The target was the sensor of ECF-type sigma factor from a Flavobacteriales bacterium.

Target sequence: MKKFLATLALALPFGLLAQNDLVELVRSDVRTEMRAIVTLNMGLTEAESEKFWPLYDAYEQDRKGLWDRKIALLKEYAEVYEGMTNEQAQDLLGRVMKLDTEFDATRTKHIKLMEKALPATLVGRFYQIDTRLAKLMDLQLSEEIPLAIPTEEAPQKGMKE

Starting binder: MIKALVELAMDDWPPATIKYLKNWAERLIEKVYKFLVKGKPDPNYEKNLKKMKKYIEEIFDAPPSEMLKKYKKFKKYVKKNVPMLLSFVDSSD

Co-folded model of the target and the binder:
Amino acid sequence: MKKFLATLALALPFGLLAQNDLVELVRSDVRTEMRAIVTLNMGLTEAESEKFWPLYDAYEQDRKGLWDRKIALLKEYAEVYEGMTNEQAQDLLGRVMKLDTEFDATRTKHIKLMEKALPATLVGRFYQIDTRLAKLMDLQLSEEIPLAIPTEEAPQKGMKE
Amino acid sequence: MIKALVELAMDDWPPATIKYLKNWAERLIEKVYKFLVKGKPDPNYEKNLKKMKKYIEEIFDAPPSEMLKKYKKFKKYVKKNVPMLLSFVDSSD
């Protein structure tokens, strides 16, 4: 069964409330799991660890704020997507695009800070790991977001020619 | 989420990282299933959990080229035997 489009779409308003508890259950330790994967793959010396982890923690603190905002946008979208006006769509689109820009800017900012304290080859290794891990977060969100419904409505008496 | 972990595991990682991803997937499916059975008890909980973990191990122990095929077998098992988890396991293709 490729997609349960009608079931998934109908379940998203109701399932998002029950799924909100489930989403939070799934999210609860993602940061810890990602940190563990970074630890396993960076191969840091003790000296490198002393410089790296404060820089990583600062990056993750900034990214957590952006992630919380992205979750809030998802919840707002779920509340309105079935009857979304063009004005609401424009507002949500603008906010999503701005947020995506902030994610990229935040990563760039912190990569530059790391380069000031650590060799570029080590920072490059972190960048490769981080971009792989970022796909995990993006895939999870895209799986939960239904496609927008165009404003064109089903035929109704007296509404269209 | 489980599919996303499988796709992540298809990248070139050291074996220790693949093992970590496997263990994470197992903890995740148990955590979600335990949460869901609180609202809708399942008399086959222990059997289904054990079988799902075995399927997960088969996925992450497989070569990267076979991981998605093994994932589809896991998904079929869940659809037939643990339908309450289907929406969690069966992410949009």

All structures and effects described here are a model's predictions, plausible but not verified by experiment.

## Step 1

L8H/L86Q replaced two binder leucines: Leu8, which lay in helix 1 against target Arg132 and Leu136, and Leu86, which had no lasting target contact. The predicted effect was strongly negative. His8 kept both neighbors and hydrogen-bonded to the Arg132 backbone. A polar ring may suit this greasy spot poorly, though Gln86 could also have been responsible.

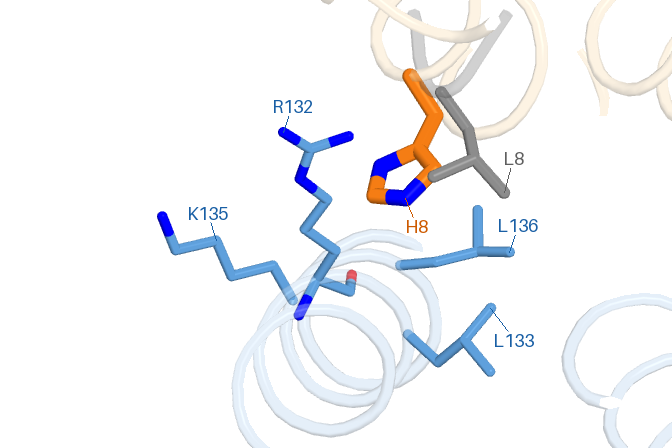
L8H near target Arg132, Leu133 and Leu136, with the old side chain gray, the new one orange and target residues blue. In every panel, a dashed line is a polar contact in that particular model; the text follows the consensus of the predictions, so the two can differ.

## Step 2

L8F/F35K revisited Leu8 and replaced Phe35, which rested in helix 2 against target Asp21 and Leu25. The design ranked about level with the unchanged baseline. Phe8 additionally reached target Leu133, while Lys35 retained only Leu25 and some packing elsewhere loosened. Gains and losses may have canceled.

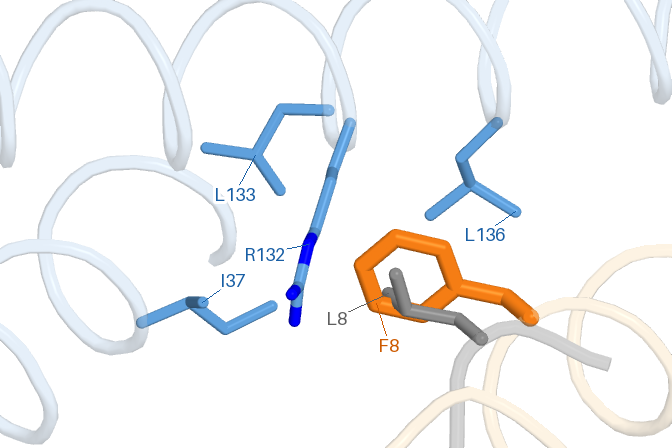
L8F beside target Arg132, Leu133 and Leu136.

## Step 3

M1R/R27E altered Met1, nestled against target Val26, Leu136 and Gln140, and Arg27, salt-bridged to target Glu33. The pair was expected to reduce affinity sharply. No reliable binding pose emerged, but charge among hydrophobic residues and an acid facing Glu33 were both plausible liabilities.

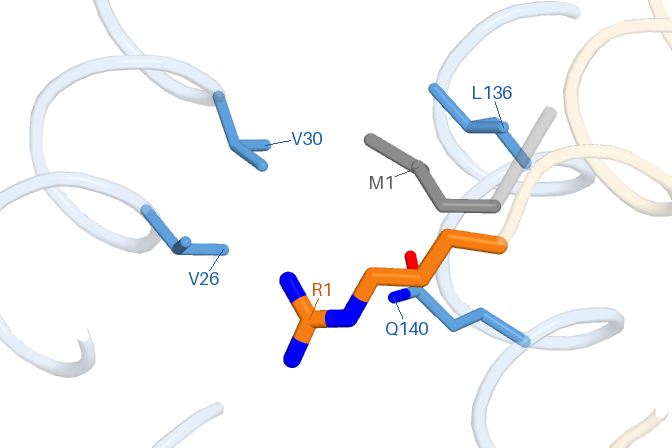
M1R near target Val26, Leu136 and Gln140.

## Step 4

L5E/F35L changed Leu5, which leaned on target Leu136, along with Phe35. This was computed to be highly unfavorable. Glu5 only grazed Leu136, and Leu35 traded target Asp21 and Leu25 for Leu22. Placing a carboxylate beside a hydrophobic surface may have been costly.

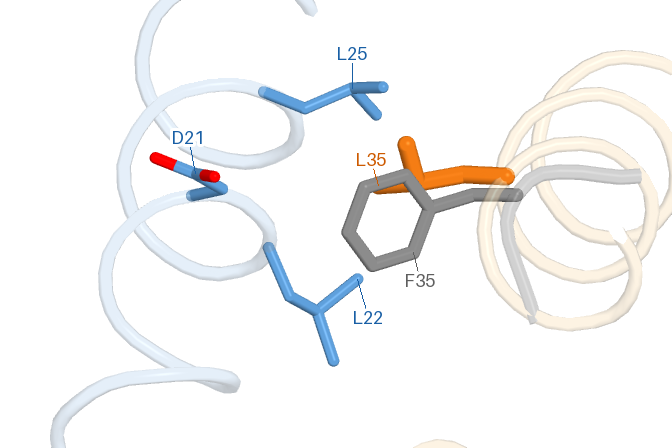
F35L with target Asp21, Leu22 and Leu25.

## Step 5

K31L/D93N replaced the noncontacting terminal Asp93 and Lys31, which lay along target Leu25, hydrogen-bonded to its backbone and Ser28, and salt-bridged Asp29. The predicted effect was neutral, so the baseline stayed. Leu31 lost the polar bonds but lay against Leu25 and Asp29, suggesting that packing could substitute for them.

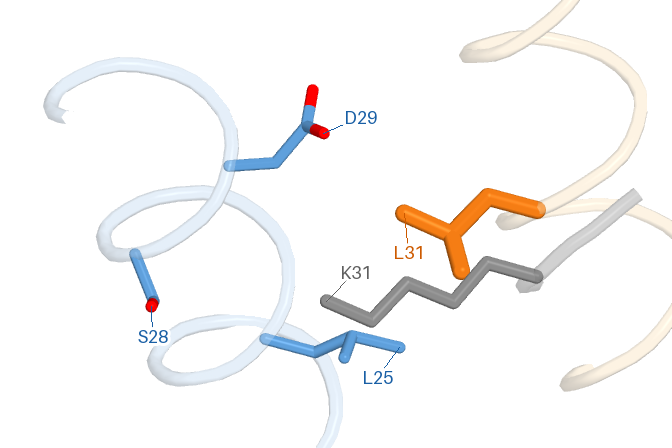
K31L beside target Leu25, Ser28 and Asp29.

## Step 6

E7R/D12E/K79E changed Glu7, which brushed target Leu139, Asp12, which made a backbone hydrogen bond with target Arg132, and the noncontacting Lys79. The design ranked lower. Arg7 settled onto Leu139 and Glu12 kept the bond, while binder Leu28 left target Val26. These contacts offered no clear explanation.

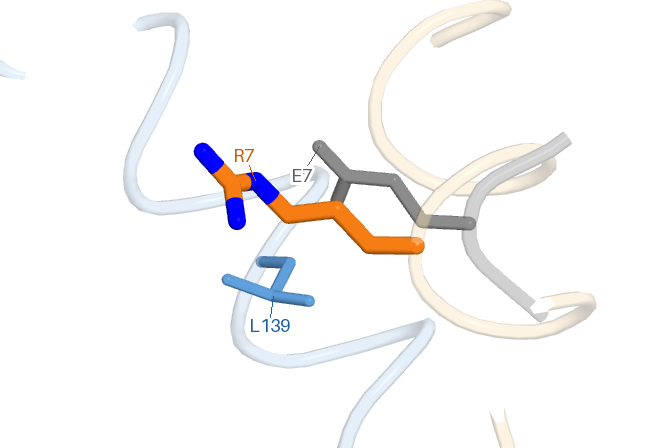
E7R next to target Leu139.

## Step 7

K31S/D93K returned to Lys31, with its bonds around target Leu25, Ser28 and Asp29, and the free-standing Asp93. The predicted effect was negative. Neither new residue held the target, and binder Phe35 slipped off Leu25. Unlike leucine, serine was probably too short to preserve the packing.

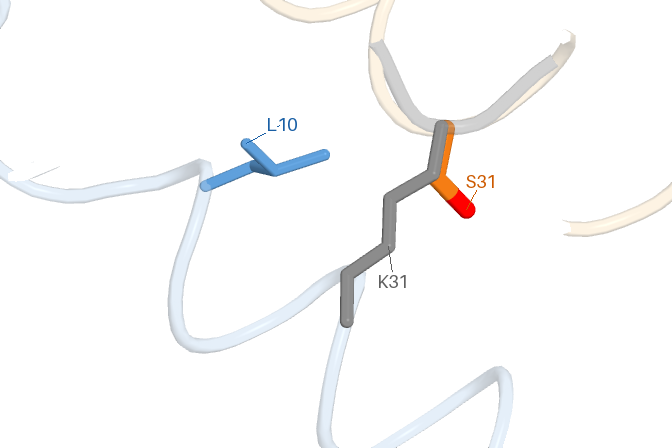
K31S with target Leu10, the old binder superimposed on the new pose.

## Step 8

T17A/F88D removed Thr17, hydrogen-bonded to target Asn41, and Phe88, which sat in helix 5 against target Val26. The design ranked far lower, and its placement on the target was uncertain. Losing the hydroxyl or exchanging a hydrophobic ring for a charge could each have contributed.

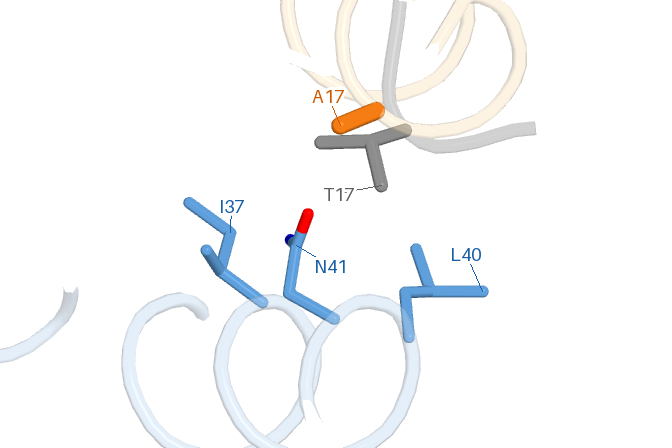
T17A near target Ile37, Leu40 and Asn41.

## Step 9

R27N/F35V shortened Arg27, the partner of target Glu33, and Phe35, which covered target Asp21 and Leu25. The replacements were expected to reduce affinity. Neither Asn27 nor Val35 maintained contact, probably because both lacked the reach.

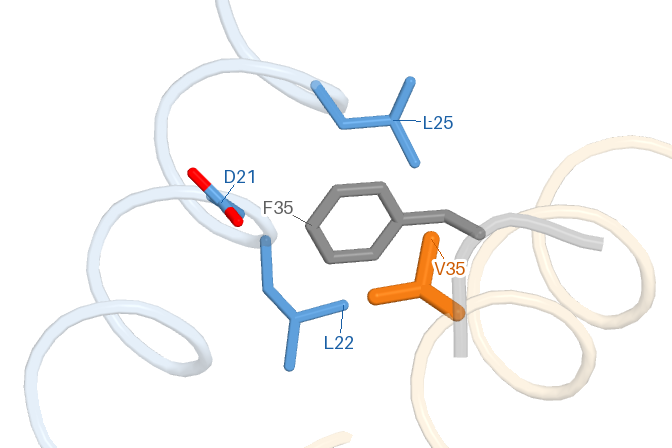
F35V with target Asp21, Leu22 and Leu25.

## Step 10

A4Q/T17S changed Ala4, set against target Leu139, and Thr17, bonded to target Asn41. This was computed to be unfavorable. Yet Ser17 kept its bond, and Gln4 added packing on target Leu136 and a hydrogen bond to Glu143. At the far end, binder Leu28 and Phe35 left target Val26 and Leu25, so the bulkier glutamine may have shifted the fit.

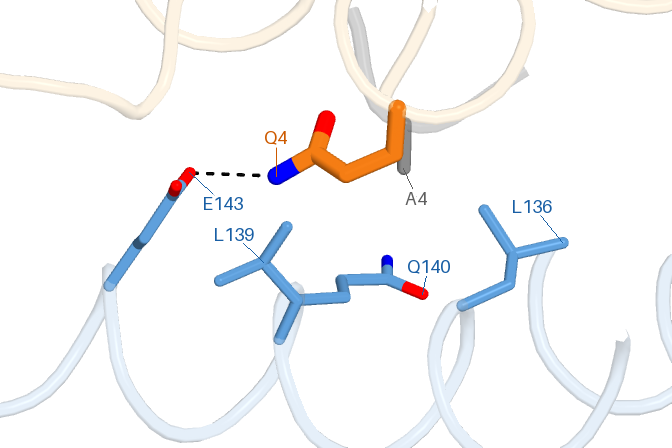
A4Q among target Leu136, Leu139, Gln140 and Glu143.

## Step 11

L21I/G39N/V82A altered Leu21, which skimmed target Ile37, and Gly39 and Val82, neither in steady contact. The design ranked higher and became the baseline.

The new residues engaged the target no more than the old. Elsewhere, binder Leu8 reached target Leu133, Trp24 hydrogen-bonded to target Asp29, and Leu28 moved from target Val26 to Asp29. Subtle repacking might have helped, but the Trp24 bond had also appeared in lower-ranking designs, and no replacement could be credited alone.

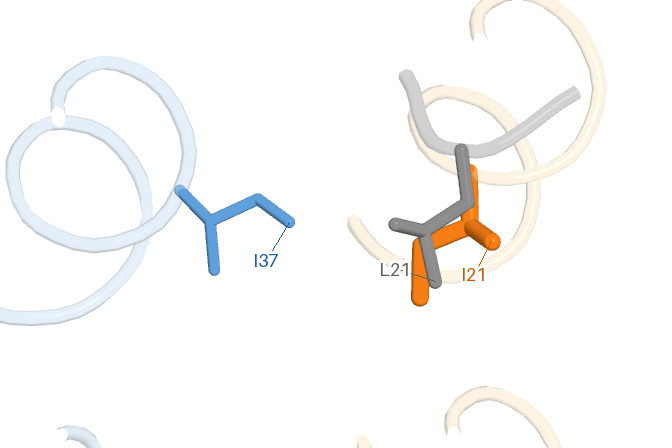
L21I beside target Ile37.

## Step 12

V32Y/F35L replaced Val32, which touched target Leu22, and Phe35, now spanning target Asp21, Leu22 and Leu25. The predicted effect was negative. Both new side chains touched only Leu22, and binder Trp24 and Leu28 lost target Asp29. As in step 4, leucine apparently covered less of this patch than phenylalanine.

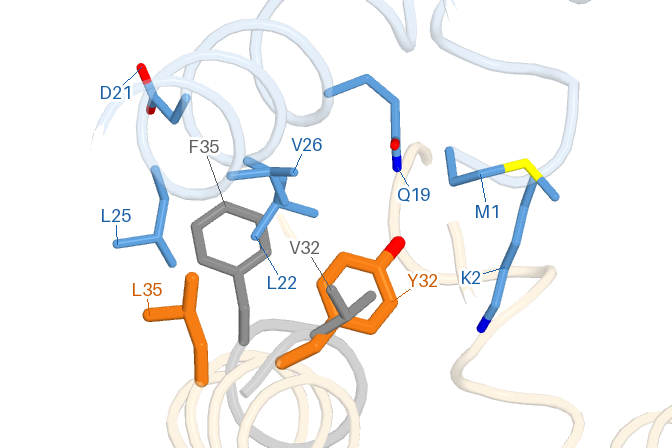
F35L and V32Y near target Asp21, Leu22, Leu25 and Val26.

## Step 13

W24L/F35K/S91D changed Phe35 again, Ser91 beside target Glu143, and Trp24, which bonded to target Asp29 and lay across Val30, Glu33, Ile37 and Leu136. The combination was expected to reduce affinity greatly, and no dependable pose was found. Since F35K had been tolerated in step 2, losing the broad indole or setting an acid beside Glu143 seemed likelier causes.

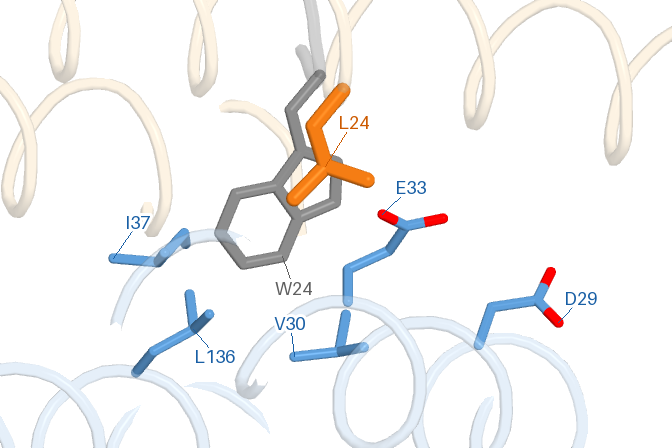
W24L among target Asp29, Val30, Glu33, Ile37 and Leu136.

## Step 14

D12W/Y20F/S92H replaced Asp12, by target Arg132, Ser92, at the fringe of target Glu143, and Tyr20, which hydrogen-bonded to target Glu33 and pressed against it, Ala36, Ile37 and Leu40. The design ranked lower. Trp12 kept the backbone bond, and His92 gained one to the Glu143 backbone. Phe20 preserved the packing but lost the bond to Glu33, suggesting that the hydroxyl mattered.

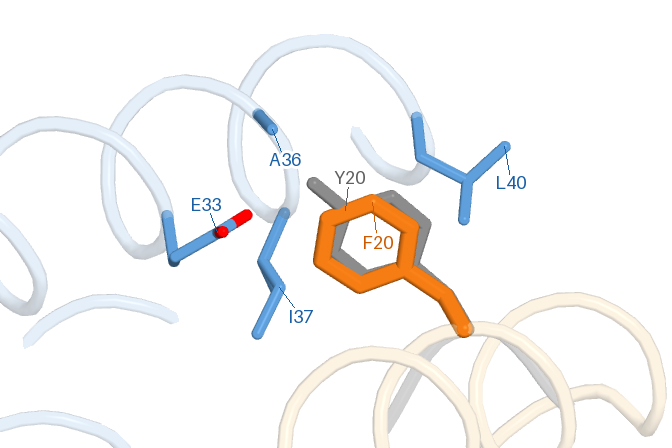
Y20F with target Glu33, Ala36, Ile37 and Leu40.

## Step 15

M1A/L28Y/F88L changed Met1, Leu28 and Phe88, which rested on target Leu136, Asp29 and Val26, respectively. This was computed to be unfavorable. Tyr28 reached Val26, but Ala1 and Leu88 lost their partners, and binder Trp24 lost its Asp29 bond. Reduced hydrophobic coverage was a plausible cause.

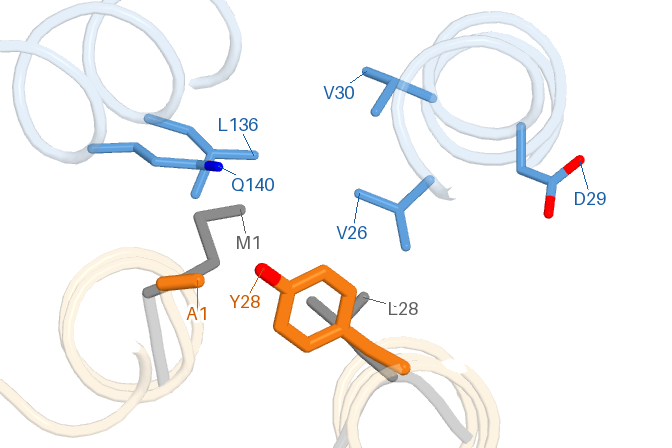
M1A and L28Y near target Val26, Asp29 and Leu136.

## Step 16

L5Q/S87Q put glutamines in place of Leu5, on target Leu136, and the noncontacting Ser87. Expected affinity was essentially unchanged, and the baseline stood. Gln5 scarcely met Leu136, though binder Leu8 picked up that contact. Gln87 touched target Leu10 and hydrogen-bonded to the backbone of Ala9 and Ala11, outside the main site. These gains may have offset a loss, or neutral glutamine may have been easier to accommodate than the glutamate of step 4.

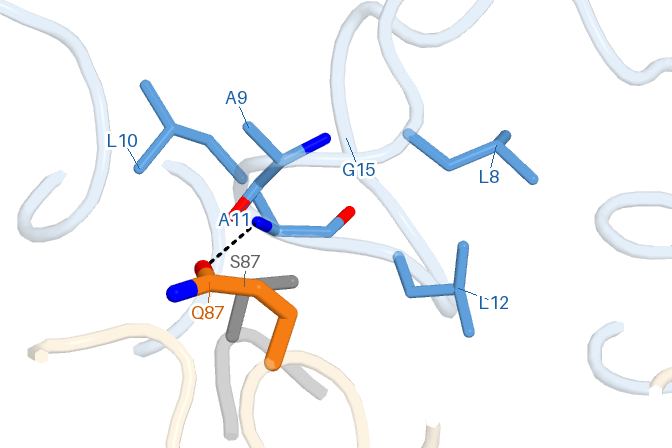
S87Q beside target Ala9, Leu10 and Ala11.

## Step 17

A16E/D90G changed Ala16, which only brushed target Leu40, and Asp90, a loop residue without steady contact. The pair was expected to enhance affinity and became the baseline.

Glu16 lay against Leu40, presumably through its methylene groups, and Gly90 grazed target Glu143. Binder Met1 and Ser91 gained backbone hydrogen bonds with target Gln140 and Glu143, respectively, while Glu7 settled on target Leu139. Longer reach at position 16 and less negative charge near Glu143 could both have helped.

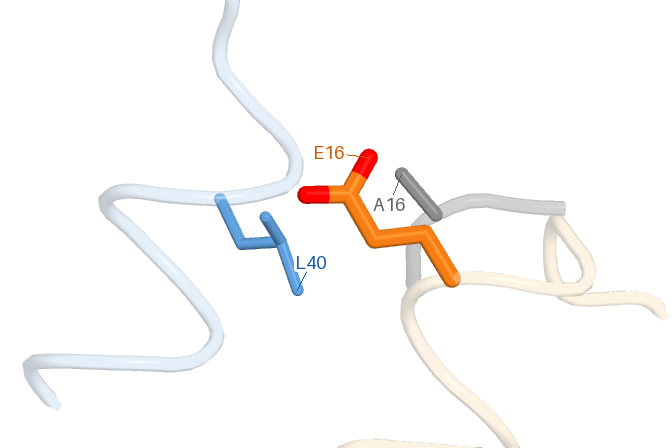
A16E next to target Leu40.

## Step 18

M1A/E16D/Y20L shrank Met1, on target Leu136 and Gln140, Glu16, on target Leu40, and Tyr20, bonded to target Glu33. The predicted effect was negative. Ala1 lost Leu136, Asp16 hardly reached Leu40, and Leu20 lost Glu33 while keeping target Ala36, Ile37 and Leu40. The smaller side chains probably left the interface underfilled.

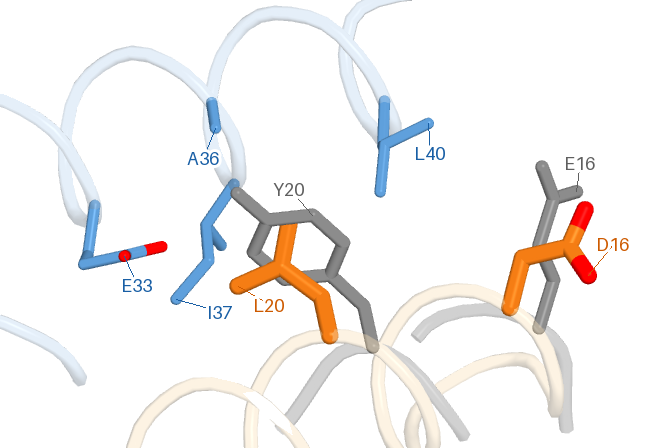
Y20L and E16D with target Glu33, Ala36, Ile37 and Leu40.

## The resulting design

The best design came from step 17 and carried A16E/L21I/G39N/V82A/D90G. It ranked higher than the start, with a confidently predicted interface.

Final binder: MIKALVELAMDDWPPETIKYIKNWAERLIEKVYKFLVKNKPDPNYEKNLKKMKKYIEEIFDAPPSEMLKKYKKFKKYVKKNAPMLLSFVGSSD

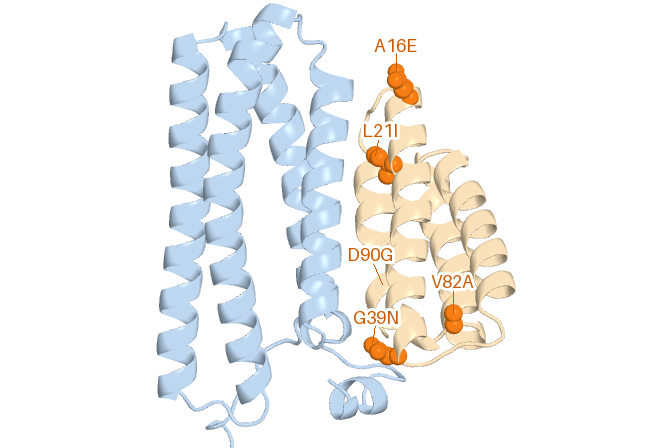
The final complex, with the target pale blue, the binder pale orange and side chains differing from the start as orange spheres.

## What the predictions favored

Because replacements always came in groups, preferences at single positions remained inferences. Binder helix 2 carried much of the interface. The predictions favored aromatics with hydrogen-bond donors at Tyr20 and Trp24, covering target Ile37 and bonding to Glu33 and Asp29. They also favored a hydroxyl at 17 for target Asn41, a positive charge at 27 for target Glu33, and enough length at 16 to reach target Leu40. Lysine or leucine suited 31, and phenylalanine gave the fullest coverage of target Asp21, Leu22 and Leu25 from 35.

Alongside, hydrophobic side chains at binder positions 1, 5 and 8 suited the target surface around Leu133 and Leu136, although Gln5 was tolerated in one pairing. Binder Trp13, never replaced, spanned target Ile37, Asn41, Ile129 and Arg132.

The predictions argued against charges at binder positions 1, 5 and 88, acids facing target Glu33 or Glu143, and shortening side chains that reached the target. Extra hydrogen bonds did not by themselves improve the ranking.